The target is Periplasmic protein, shown here as a sequence that may be one domain of it: MKIVFLYFLLMLPSVSFANNISEFFLKFQDSNNYYIYKDKKDKWIYECSVEANRKKNSTNINFVNFDQKNQSIKFSFDTPDQPFYKVTKILKTNPNEYEVYFQDKNMGSNFNFDVTLKNNGISEWIFHAPNEDSENFIDRGFTLVSFNKSPKFNITNKCK
The binder is a 93-residue minibinder, and its starting sequence is: SIEENKSELKRVITKILSSGDEKKYKKLTSFLAKGLDDETKEKIAKAVEKGAKSKDKEKVAKEIVDIIMKGKEMDDEDLDQLILNLMIHVLMS

Predicted structure:
């Protein structure tokens, strides 16, 4: 009985990591996930394409796609045809804070996004440069809004 | 600011040029040349090739930034997005 209990305790951390990835993806995978920014009047805006080109430009190139089945994320920043990046590990550092790792760390890469979940479907994503480069780069980030049918707060839709 | 983002773009390009990774050089050229005319694309491709062989990576990176800024209008947000794309799609690759 005591030996079986010890083996069970050793397995708990592995299950926790698997749940972190599934838990994280469930927050985004059935949602529309748009980059948002504030205008000069401090109002939230999301937009899908350049307004100056009213012809047949794609309207949904400023979004993030989540593929839960493959545990992969695609970042579209006005640059279509980007690959999906495999998530290798997710650490939950606080109830609403995650470290989302990409690539095999055996290749010497150790970078991640620090993701903070906020109210109303908002999340903040900060690129965390590898430790050896952290003093050479200013962290870059973006803000997402995630919703099914309509945003949960007043936000200007410039995708039309 | 636009000047701060130009400096950061130079630093990111310098890091990529210092990698010694030919695959990263091809990706760098592709991202930088997007939306530019054929003459400017050729200047960028040649500058990246020069940077791959140069001992002064930062000097070549500055030349590349200058080529880009002459080739198209980029505001502070455009530079910020370019920097983030290079970090995600070139440095992470």
């Amino acid at each position: 009985m005591k030996i079986v209990f010890l083996y069970f305790l050793l397995m708990l951390p592995s299950v926790s990591f698997a749940n972190n990835i599934s838990e994280f993806f469930l927050k985004f995978q059935d949602s529309n996930n748009y980059y948002i920014y504030k205008d000069k009047k401090d109002k939230w805006i999301y937009e899908c394409s350049v307004e100056a080109n009213r012809k047949k430009n794609s309207t949904n190139i400023n979004f993030v796609n989540f593929d839960q089945k493959n545990q992969s994320i695609k970042f579209s920043f006005d640059t279509p045809d980007q690959p999906f990046y495999k998530v290798t590990k997710i650490l939950k550092t606080n109830p609403n804070e995650y470290e989302v790792y990409f690539q095999d760390k055996n290749m010497g890469s150790n970078f991640n996004f620090d993701v903070t979940l906020k109210n109303n479907g908002i999340s903040e994503w900060i690129f965390h440069a590898p430790n050896e480069d952290s003093e050479n780069f200013i962290d870059r980030g973006f803000t997402l809004v995630s919703f099914n049918k309509s945003p949960k707060f007043n936000i200007t839709n410039k995708c039309k | 600011s636009i000047e701060e983002n130009k400096s950061e773009l130079k630093r990111v390009i310098t890091k990529i040029l210092s990698s010694g990774d030919e695959k990263k050089y091809k990706k760098l050229t592709s991202f930088l040349a997007k939306g530019l005319d054929d003459e400017t694309k050729e200047k960028i491709a040649k500058a990246v090739e020069k940077g791959a062989k140069s001992k002064d990576k930062e000097k070549v990176a500055k030349e590349i930034v200058d080529i880009i800024m002459k080739g198209k209008e980029m505001d502070d947000e455009d530079l910020d997005q370019l920097i983030l794309n290079l970090m995600i799609h070139v440095l992470m690759s």
The structures described here and every effect on binding are outputs of a structure prediction model; none has been measured in a laboratory.

Trial 1 makes two substitutions in the starting design, which serves as the first baseline: Glu8 to Asp and Met87 to Leu. Glu8, in the binder's first helix, hydrogen-bonds to the backbone of the target's Ile138 and packs against Ile138 and Arg140. Met87, in the fifth helix, packs against the target's Phe127, Phe137 and Arg140. Upon this double substitution, the complex with the target is predicted to form more readily, and the variant becomes the baseline. Asp8 now forms a salt bridge with Arg140, while Leu87 keeps Phe127 and Arg140 but gives up Phe137. Leucine probably suits this site because it stays nonpolar beside an aromatic ring, though the pair cannot be separated here.

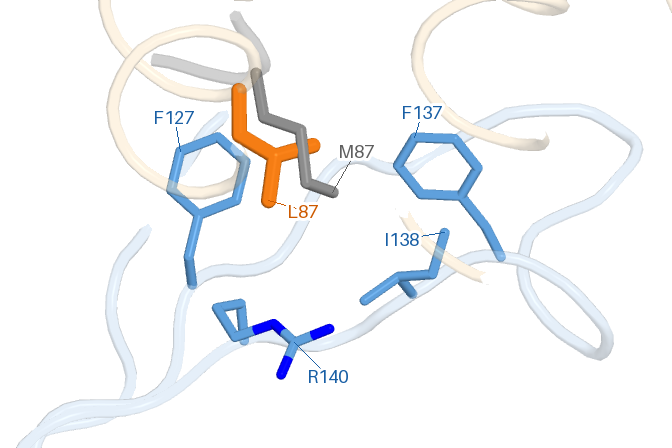
Close-up of Met87 to Leu, with the old side chain in gray, the new one in orange and the target's Phe127, Phe137, Ile138 and Arg140 in blue. Dashes in these pictures mark polar contacts in a single prediction; the text counts only contacts that most of the models share.

Trial 2 combines Asp8 to Val with Lys34 to Ile. Asp8 holds the salt bridge to the target's Arg140 and packs on Ile138; Lys34, in a loop, makes only slight contact with Asp78 and Thr79 of the target. Were the binder to take on both substitutions, the expected result would be essentially no change in binding, so the baseline stays. Val8 still packs on Arg140 but cannot pair with its charge, and Ile34 grazes Thr79. The pose also shifts: the binder's Phe31 gains Gln82, while its Arg11 loses contacts with Asn136 and Ile138. These gains and losses may offset one another.

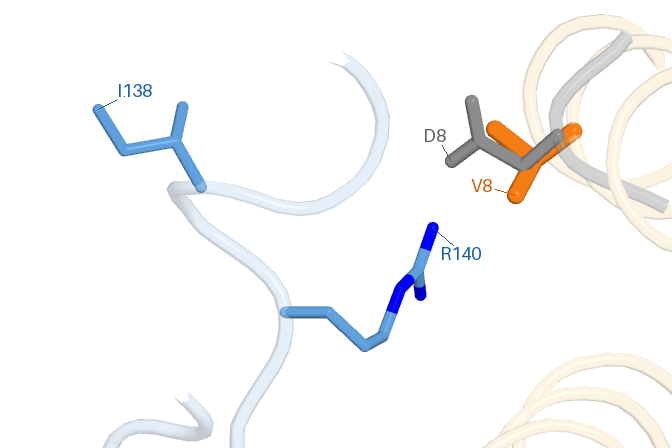
Close-up of Asp8 to Val, with the target's Ile138 and Arg140.

Trial 3 combines Asp8 to Gln with Glu77 to Met. Asp8 is again the partner of the target's Arg140, and Glu77, at the start of the fifth helix, has no lasting contact with the target. The modelled grip of this variant on the target neither tightens nor loosens appreciably, and the baseline is kept. Gln8 hydrogen-bonds to Arg140 in place of the salt bridge, and Met77 reaches the target's Tyr37. As in trial 2, losing the negative charge at position 8 brings no clear penalty, which suggests that the salt bridge is not decisive in this setting.

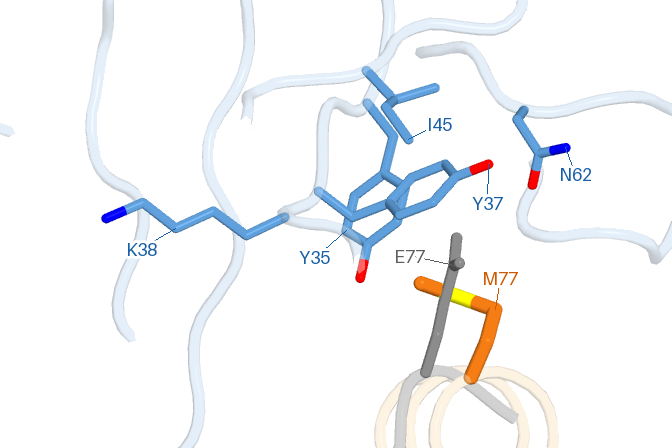
Close-up of Glu77 to Met, with the target's Tyr35, Tyr37, Lys38, Ile45 and Asn62.

Trial 4 tests Leu87 to Gln alone. Leu87 packs against the target's Phe127 and Arg140. For the binder in complex with the target, this is predicted to be an affinity-reducing change, and the baseline stands. Gln87 still packs on Phe127 and adds a hydrogen bond to the backbone of Ile138, but it no longer packs on Arg140. Elsewhere, the binder's Arg11 loses its hydrogen bond to the backbone of Asn136. The likely reason is polarity: an amide is a poorer companion than leucine for an aromatic ring, and the new hydrogen bond does not make up for it.

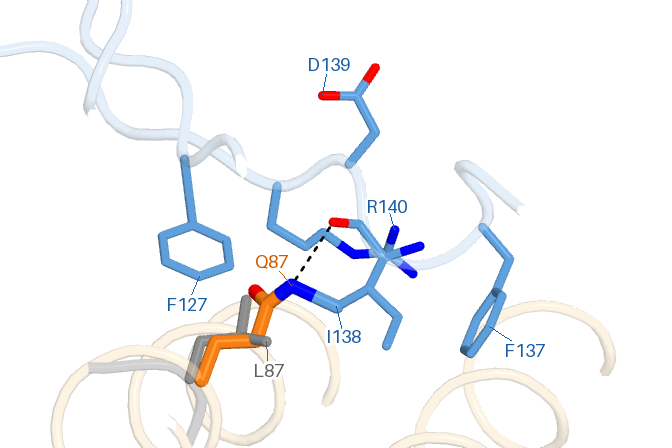
Close-up of Leu87 to Gln, with the target's Phe127, Phe137, Ile138, Asp139 and Arg140.

Trial 5 pairs Ile88 to Tyr with Leu91 to Phe, both in the fifth helix. Ile88 sits among the target's Phe75, Phe113 and Phe127, whereas Leu91 only brushes Phe111. Upon this double substitution, the complex is predicted to form far less readily, and the baseline is unchanged. The model places neither new side chain with confidence, so there are no reliable new contacts to describe. Both replacements are larger than the originals, and crowding is a plausible cause, but the trial does not show which one does the harm.

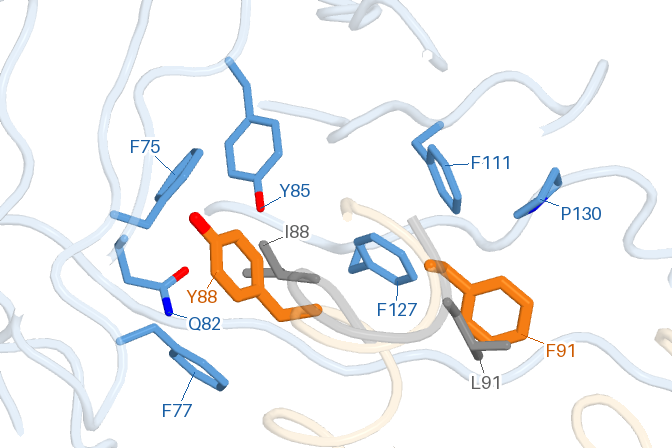
Close-up of Ile88 to Tyr and Leu91 to Phe, with the target's Phe75, Phe77, Gln82, Tyr85, Phe111, Phe127 and Pro130.

Trial 6 tests Gln81 to Leu alone. Gln81, in the fifth helix, makes only slight contact with the target's Phe77. Were the binder to take on this substitution, the result would be a predicted improvement in binding, and the variant becomes the baseline. Leu81 packs against both Tyr35 and Phe77. The pose shifts as well, bringing the binder's Glu77 near the like-charged Glu47 of the target and costing Met92 its contact with Tyr85. The gain probably reflects a nonpolar side chain replacing a polar one beside aromatic residues.

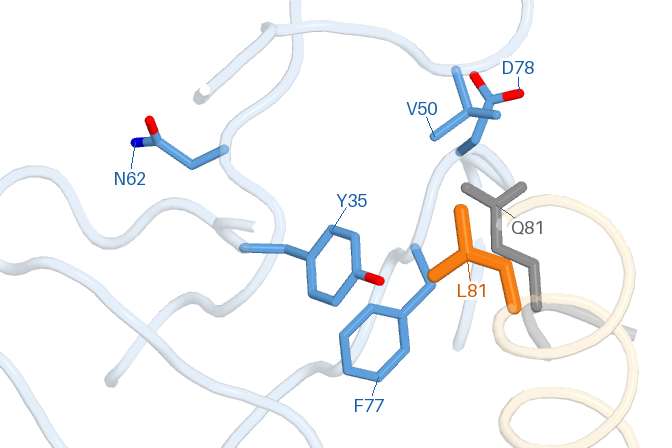
Close-up of Gln81 to Leu, with the target's Tyr35, Val50, Asn62, Phe77 and Asp78.

Trial 7 makes four substitutions: Arg11 to Asn, Lys15 to Trp, Lys24 to Gln and Asp80 to Tyr. Arg11 lightly touches the target's Asn136, Phe137 and Ile138. Lys15 forms a salt bridge with Asp133 and packs on Phe137, Lys24 has no lasting contact, and Asp80 forms a salt bridge with Arg140. The modelled grip of the variant on the target is about as tight as before, and the baseline stays. Trp15 moves to Ala129, Gln24 packs on Met107, and Tyr80 packs on Arg140 and Gly141 while hydrogen-bonding to the backbone of Gly141. Two salt bridges disappear as new packing appears, so opposing effects may cancel.

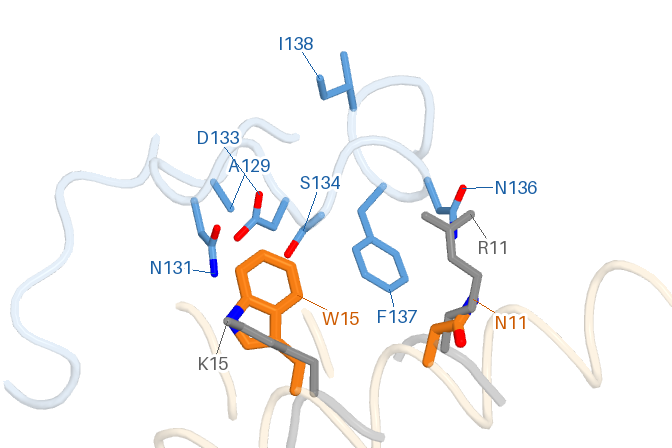
Close-up of Lys15 to Trp and Arg11 to Asn, with the target's Ala129, Asn131, Asp133, Ser134, Asn136, Phe137 and Ile138.

Trial 8 tests His89 to Ile alone. His89, in the fifth helix, hydrogen-bonds to the target's Gln82, Tyr85 and the backbone of Phe75, and packs on all three residues. For the binder in complex with the target, the Ile89 variant is predicted to be an affinity-reducing change, and the baseline remains. Ile89 has no lasting contact with the target. The pose shifts, and new packing by the neighbouring Val90 and Leu91 does not compensate. Isoleucine cannot form side-chain hydrogen bonds, which likely explains much of the loss.

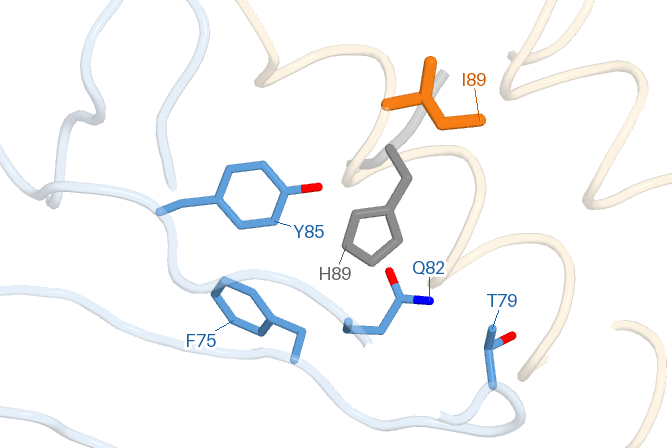
Close-up of His89 to Ile, with the target's Phe75, Thr79, Gln82 and Tyr85.

Trial 9 tests His89 to Ser alone, at the same hydrogen-bonding and packing position. Upon this substitution, the complex is predicted to form less readily, and the baseline is kept. Ser89 retains a hydrogen bond to the target's Gln82 but loses the contacts with Phe75 and Tyr85. The binder's Leu81 also loses its packing on Phe77. Serine is polar but small, so it probably cannot replace the histidine's combination of hydrogen bonding and packing.

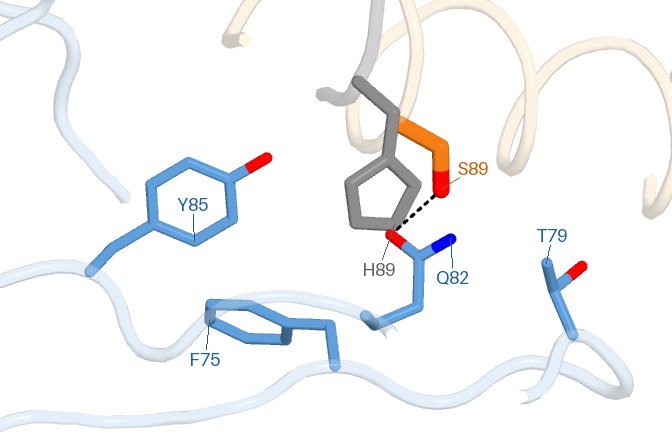
Close-up of His89 to Ser, with the target's Phe75, Thr79, Gln82 and Tyr85.

Trial 10 makes four substitutions: Asp8 to Glu, Lys15 to Tyr, Phe31 to Ser and Asp78 to Gln. Asp8 and Lys15 form salt bridges with the target's Arg140 and Asp133 respectively, Phe31 packs on Thr79, and Asp78 has no lasting contact. Were the binder to take on all four, the expected result would be a loss of binding, and the baseline stands. Glu8 only grazes Arg140 and its neighbours, Tyr15 packs on Met107 instead, Ser31 touches nothing steadily, and Gln78 comes near Asn53. Two salt bridges and the packing of Phe31 are gone, any of which may contribute.

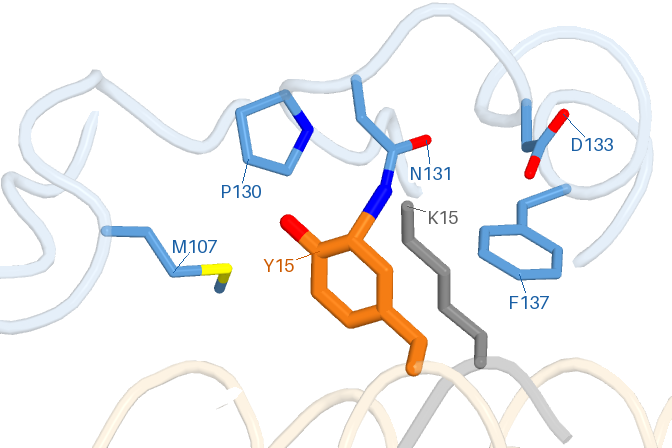
Close-up of Lys15 to Tyr, with the target's Met107, Pro130, Asn131, Asp133 and Phe137.

Trial 11 pairs Leu36 to Met with Asp80 to Asn. Leu36, in a loop, has no lasting contact with the target, while Asp80 forms a salt bridge with Arg140. The modelled grip of this variant on the target tightens, and it becomes the baseline. Met36 still touches nothing steadily. Asn80 gives up the salt bridge but hydrogen-bonds to Tyr35, Arg140 and the backbone of Gly141. That wider set of polar contacts may account for the gain, although Met36 is not ruled out as a contributor.

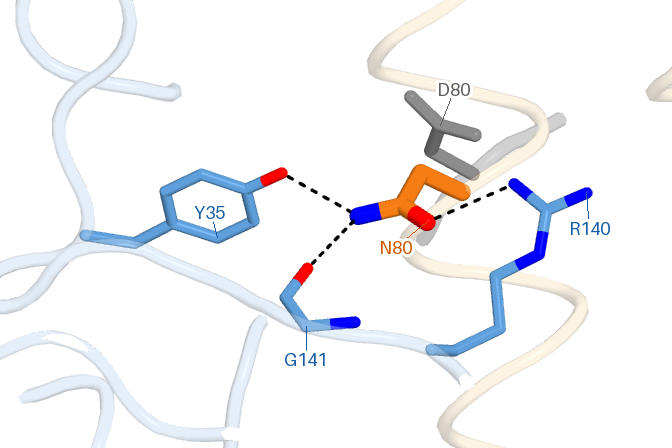
Close-up of Asp80 to Asn, with the target's Tyr35, Arg140 and Gly141.

Trial 12 pairs Asn80 to Thr with Asn85 to Tyr. Asn80 holds the hydrogen bonds just described, and Asn85 hydrogen-bonds to the target's Asp78. For the binder in complex with the target, this pair is predicted to be an affinity-reducing change, and the baseline stays. Thr80 only skims Arg140 and Gly141. Tyr85 packs on Phe77 and Gln82 and hydrogen-bonds to Gln82, while the binder's Phe31, Leu87 and Met92 each lose a contact. Losing the hydrogen bonds at position 80 is a plausible cause, but the larger Tyr85 may share it.

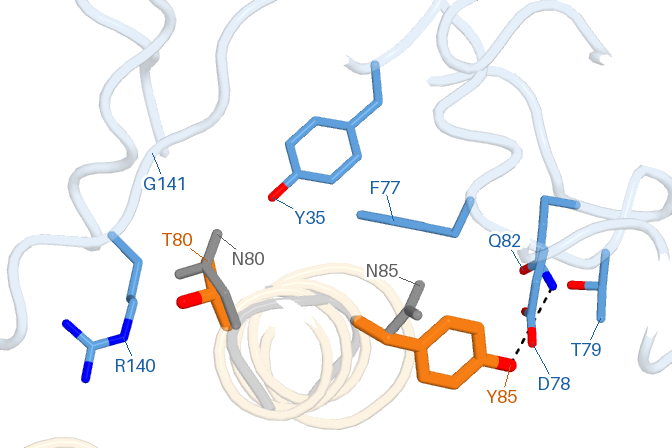
Close-up of Asn85 to Tyr and Asn80 to Thr, with the target's Tyr35, Phe77, Asp78, Thr79, Gln82, Arg140 and Gly141.

Trial 13 makes four substitutions: Asn5 to Trp, Val12 to Phe, Phe31 to Tyr and Ser93 to Thr. Asn5 hydrogen-bonds to the target's Arg140, Val12 packs on Ile138, Phe31 packs on Thr79, and Ser93 lightly touches Tyr85. Upon these substitutions, the complex is predicted to form less readily, and the baseline is unchanged. Trp5 packs on Arg140 without the hydrogen bond, Phe12 turns to Phe137, Tyr31 adds a hydrogen bond to Gln82, and the backbone of Thr93 hydrogen-bonds to Asn106. Meanwhile, Arg11 and Asn80 each lose a hydrogen bond. The contacts do not single out a cause.

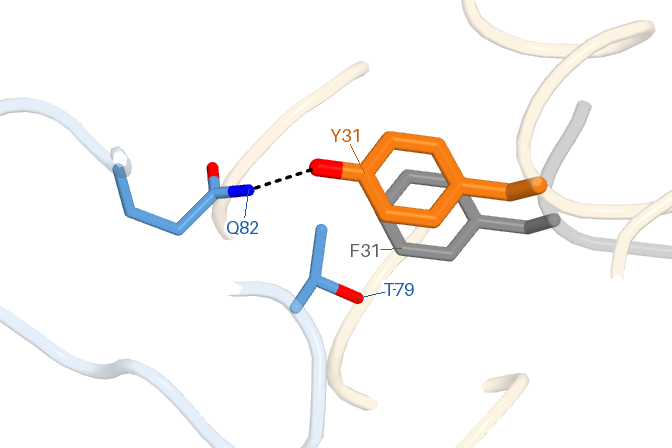
Close-up of Phe31 to Tyr, with the target's Thr79 and Gln82.

Trial 14 tests Leu84 to Arg alone. Leu84, in the fifth helix, packs against the target's Phe77, Arg140 and Phe142. Were the binder to take on this substitution, the result would be a large predicted loss of binding, and the baseline stands. Arg84 forms a salt bridge with Glu47 and packs on Tyr35 and Phe142, but it abandons Phe77 and Arg140, and the pose shifts. A charged side chain is probably a poor fit for this largely nonpolar site, and one salt bridge does not repay the cost.

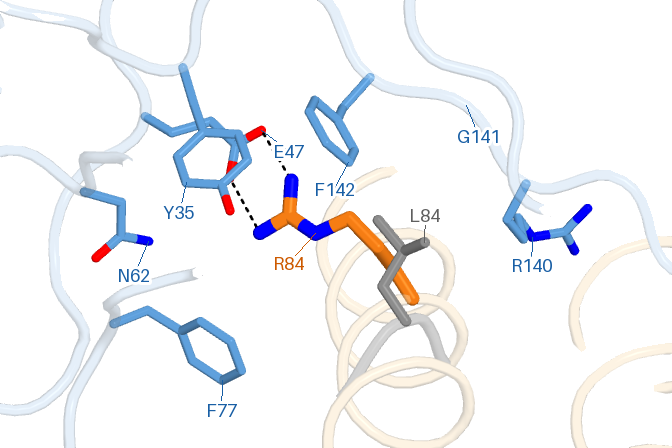
Close-up of Leu84 to Arg, with the target's Tyr35, Glu47, Asn62, Phe77, Arg140, Gly141 and Phe142.

Trial 15 pairs Val12 to Met with Lys15 to Ser. Val12 packs on the target's Ile138, and Lys15 lies near Asp133 with only slight contact. The modelled grip of this variant on the target loosens, and the baseline is kept. Met12 has no lasting contact, Ser15 barely meets Asn136, and the binder's Arg11 loses its hydrogen bond to the backbone of Asn136. The first helix thus holds the target less fully, which may explain the result, but the two substitutions cannot be told apart.

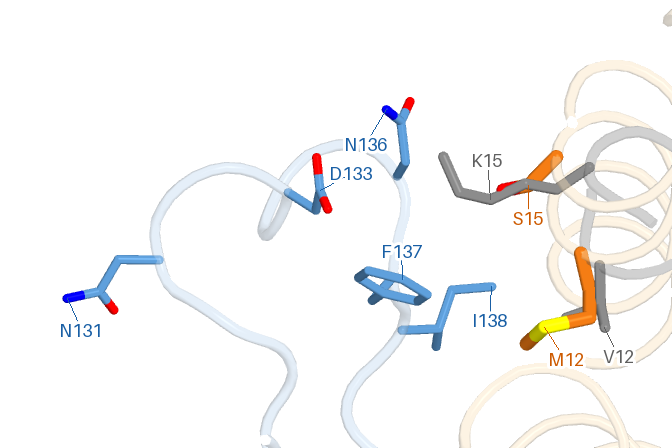
Close-up of Lys15 to Ser and Val12 to Met, with the target's Asn131, Asp133, Asn136, Phe137 and Ile138.

Trial 16 pairs Arg11 to Lys with Ile83 to Val. Arg11 hydrogen-bonds to the backbone of the target's Asn136 and packs on Asn136 and Ile138; Ile83 packs on Arg140. For the binder in complex with the target, this pair is predicted to be a roughly affinity-neutral change, and the baseline stays. Lys11 packs on Phe137 instead, and Val83 still packs on Arg140. Both substitutions are conservative, one keeping the positive charge and the other the nonpolar character, which may be why little changes.

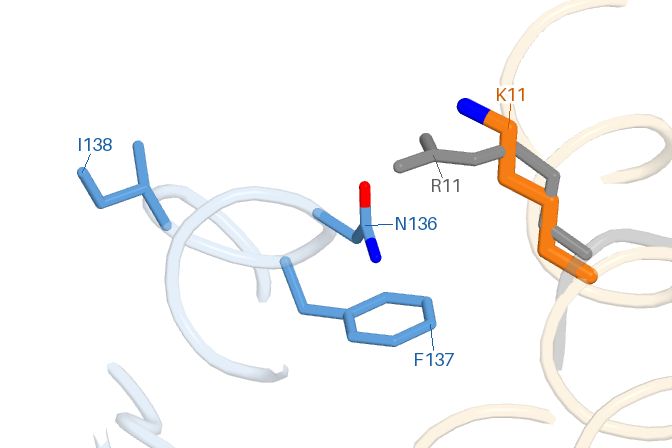
Close-up of Arg11 to Lys, with the target's Asn136, Phe137 and Ile138.

Trial 17 makes four substitutions: Glu4 to Lys, Arg11 to Lys, Asp78 to Gln and Asn85 to Ser. Glu4 barely meets the target's Arg140, Arg11 has the contacts described in trial 16, Asp78 lies close to the like-charged Glu47, and Asn85 hydrogen-bonds to Asp78 of the target. Upon these substitutions, the complex is predicted to form more readily, and the variant becomes the baseline. Lys4 now sits near the like-charged Arg140, Lys11 and Ser85 make only slight contacts, and Gln78 removes one negative charge from beside Glu47. Elsewhere, Phe31 gains Gln82 and Glu77 gains Tyr35. The easing of repulsion at position 78 may help, but the contacts do not fully explain the gain.

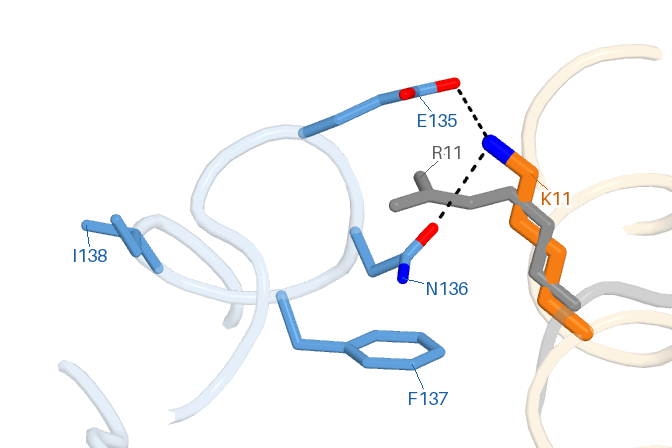
Close-up of Arg11 to Lys, with the target's Glu135, Asn136, Phe137 and Ile138.

The best design overall is the variant from trial 17, which is predicted to bind far better than the starting design. Its sequence is: SIEKNKSDLKKVITKILSSGDEKKYKKLTSFLAKGMDDETKEKIAKAVEKGAKSKDKEKVAKEIVDIIMKGKEMDDEQLNLLILSLLIHVLMS

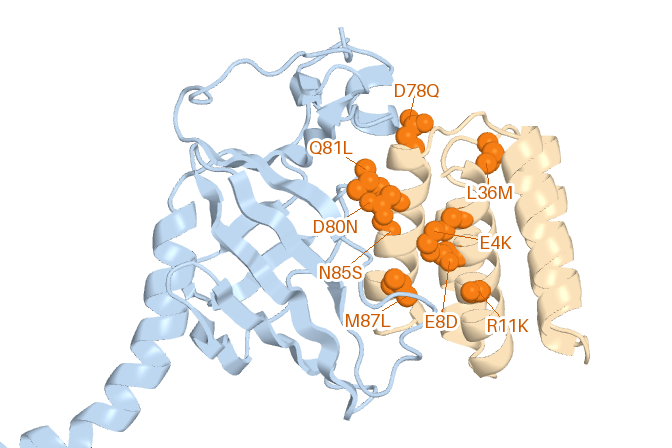
The whole complex of the best design, with the target in pale blue, the binder in pale orange and the side chains that differ from the start as orange spheres.

Taken together, the predictions favor a binder whose fifth helix carries most of the interface. Positions 81, 84 and 87 favor leucine, facing the target's Tyr35, Phe77, Phe127 and Phe142 and the side chain of Arg140. The single substitutions at these positions agree: leucine helps at 81, while glutamine at 87 and, much more strongly, arginine at 84 weaken predicted binding. Ile88 lies deep among aromatic residues, and enlarging it together with Leu91 is best avoided, although the two effects remain unseparated.

Position 89 favors histidine, which both packs and hydrogen-bonds around Phe75, Gln82 and Tyr85; neither a nonpolar nor a small polar replacement suffices. Position 80 appears to favor asparagine, able to reach Tyr35, Arg140 and Gly141, but its evidence comes only from combined substitutions.

The first helix is a supporting contact with more tolerance. Position 8 accepts aspartate, valine or glutamine with little predicted difference, and position 11 accepts lysine. Val12, Lys15 and Phe31 are safer left alone, since most sets that alter them lose predicted binding and none gains, though no single residue can be blamed. Near Glu47, it seems prudent to avoid adding negative charge, but this remains a tentative lesson. Above all, a new hydrogen bond or salt bridge is a poor trade for nonpolar packing against the aromatic surface.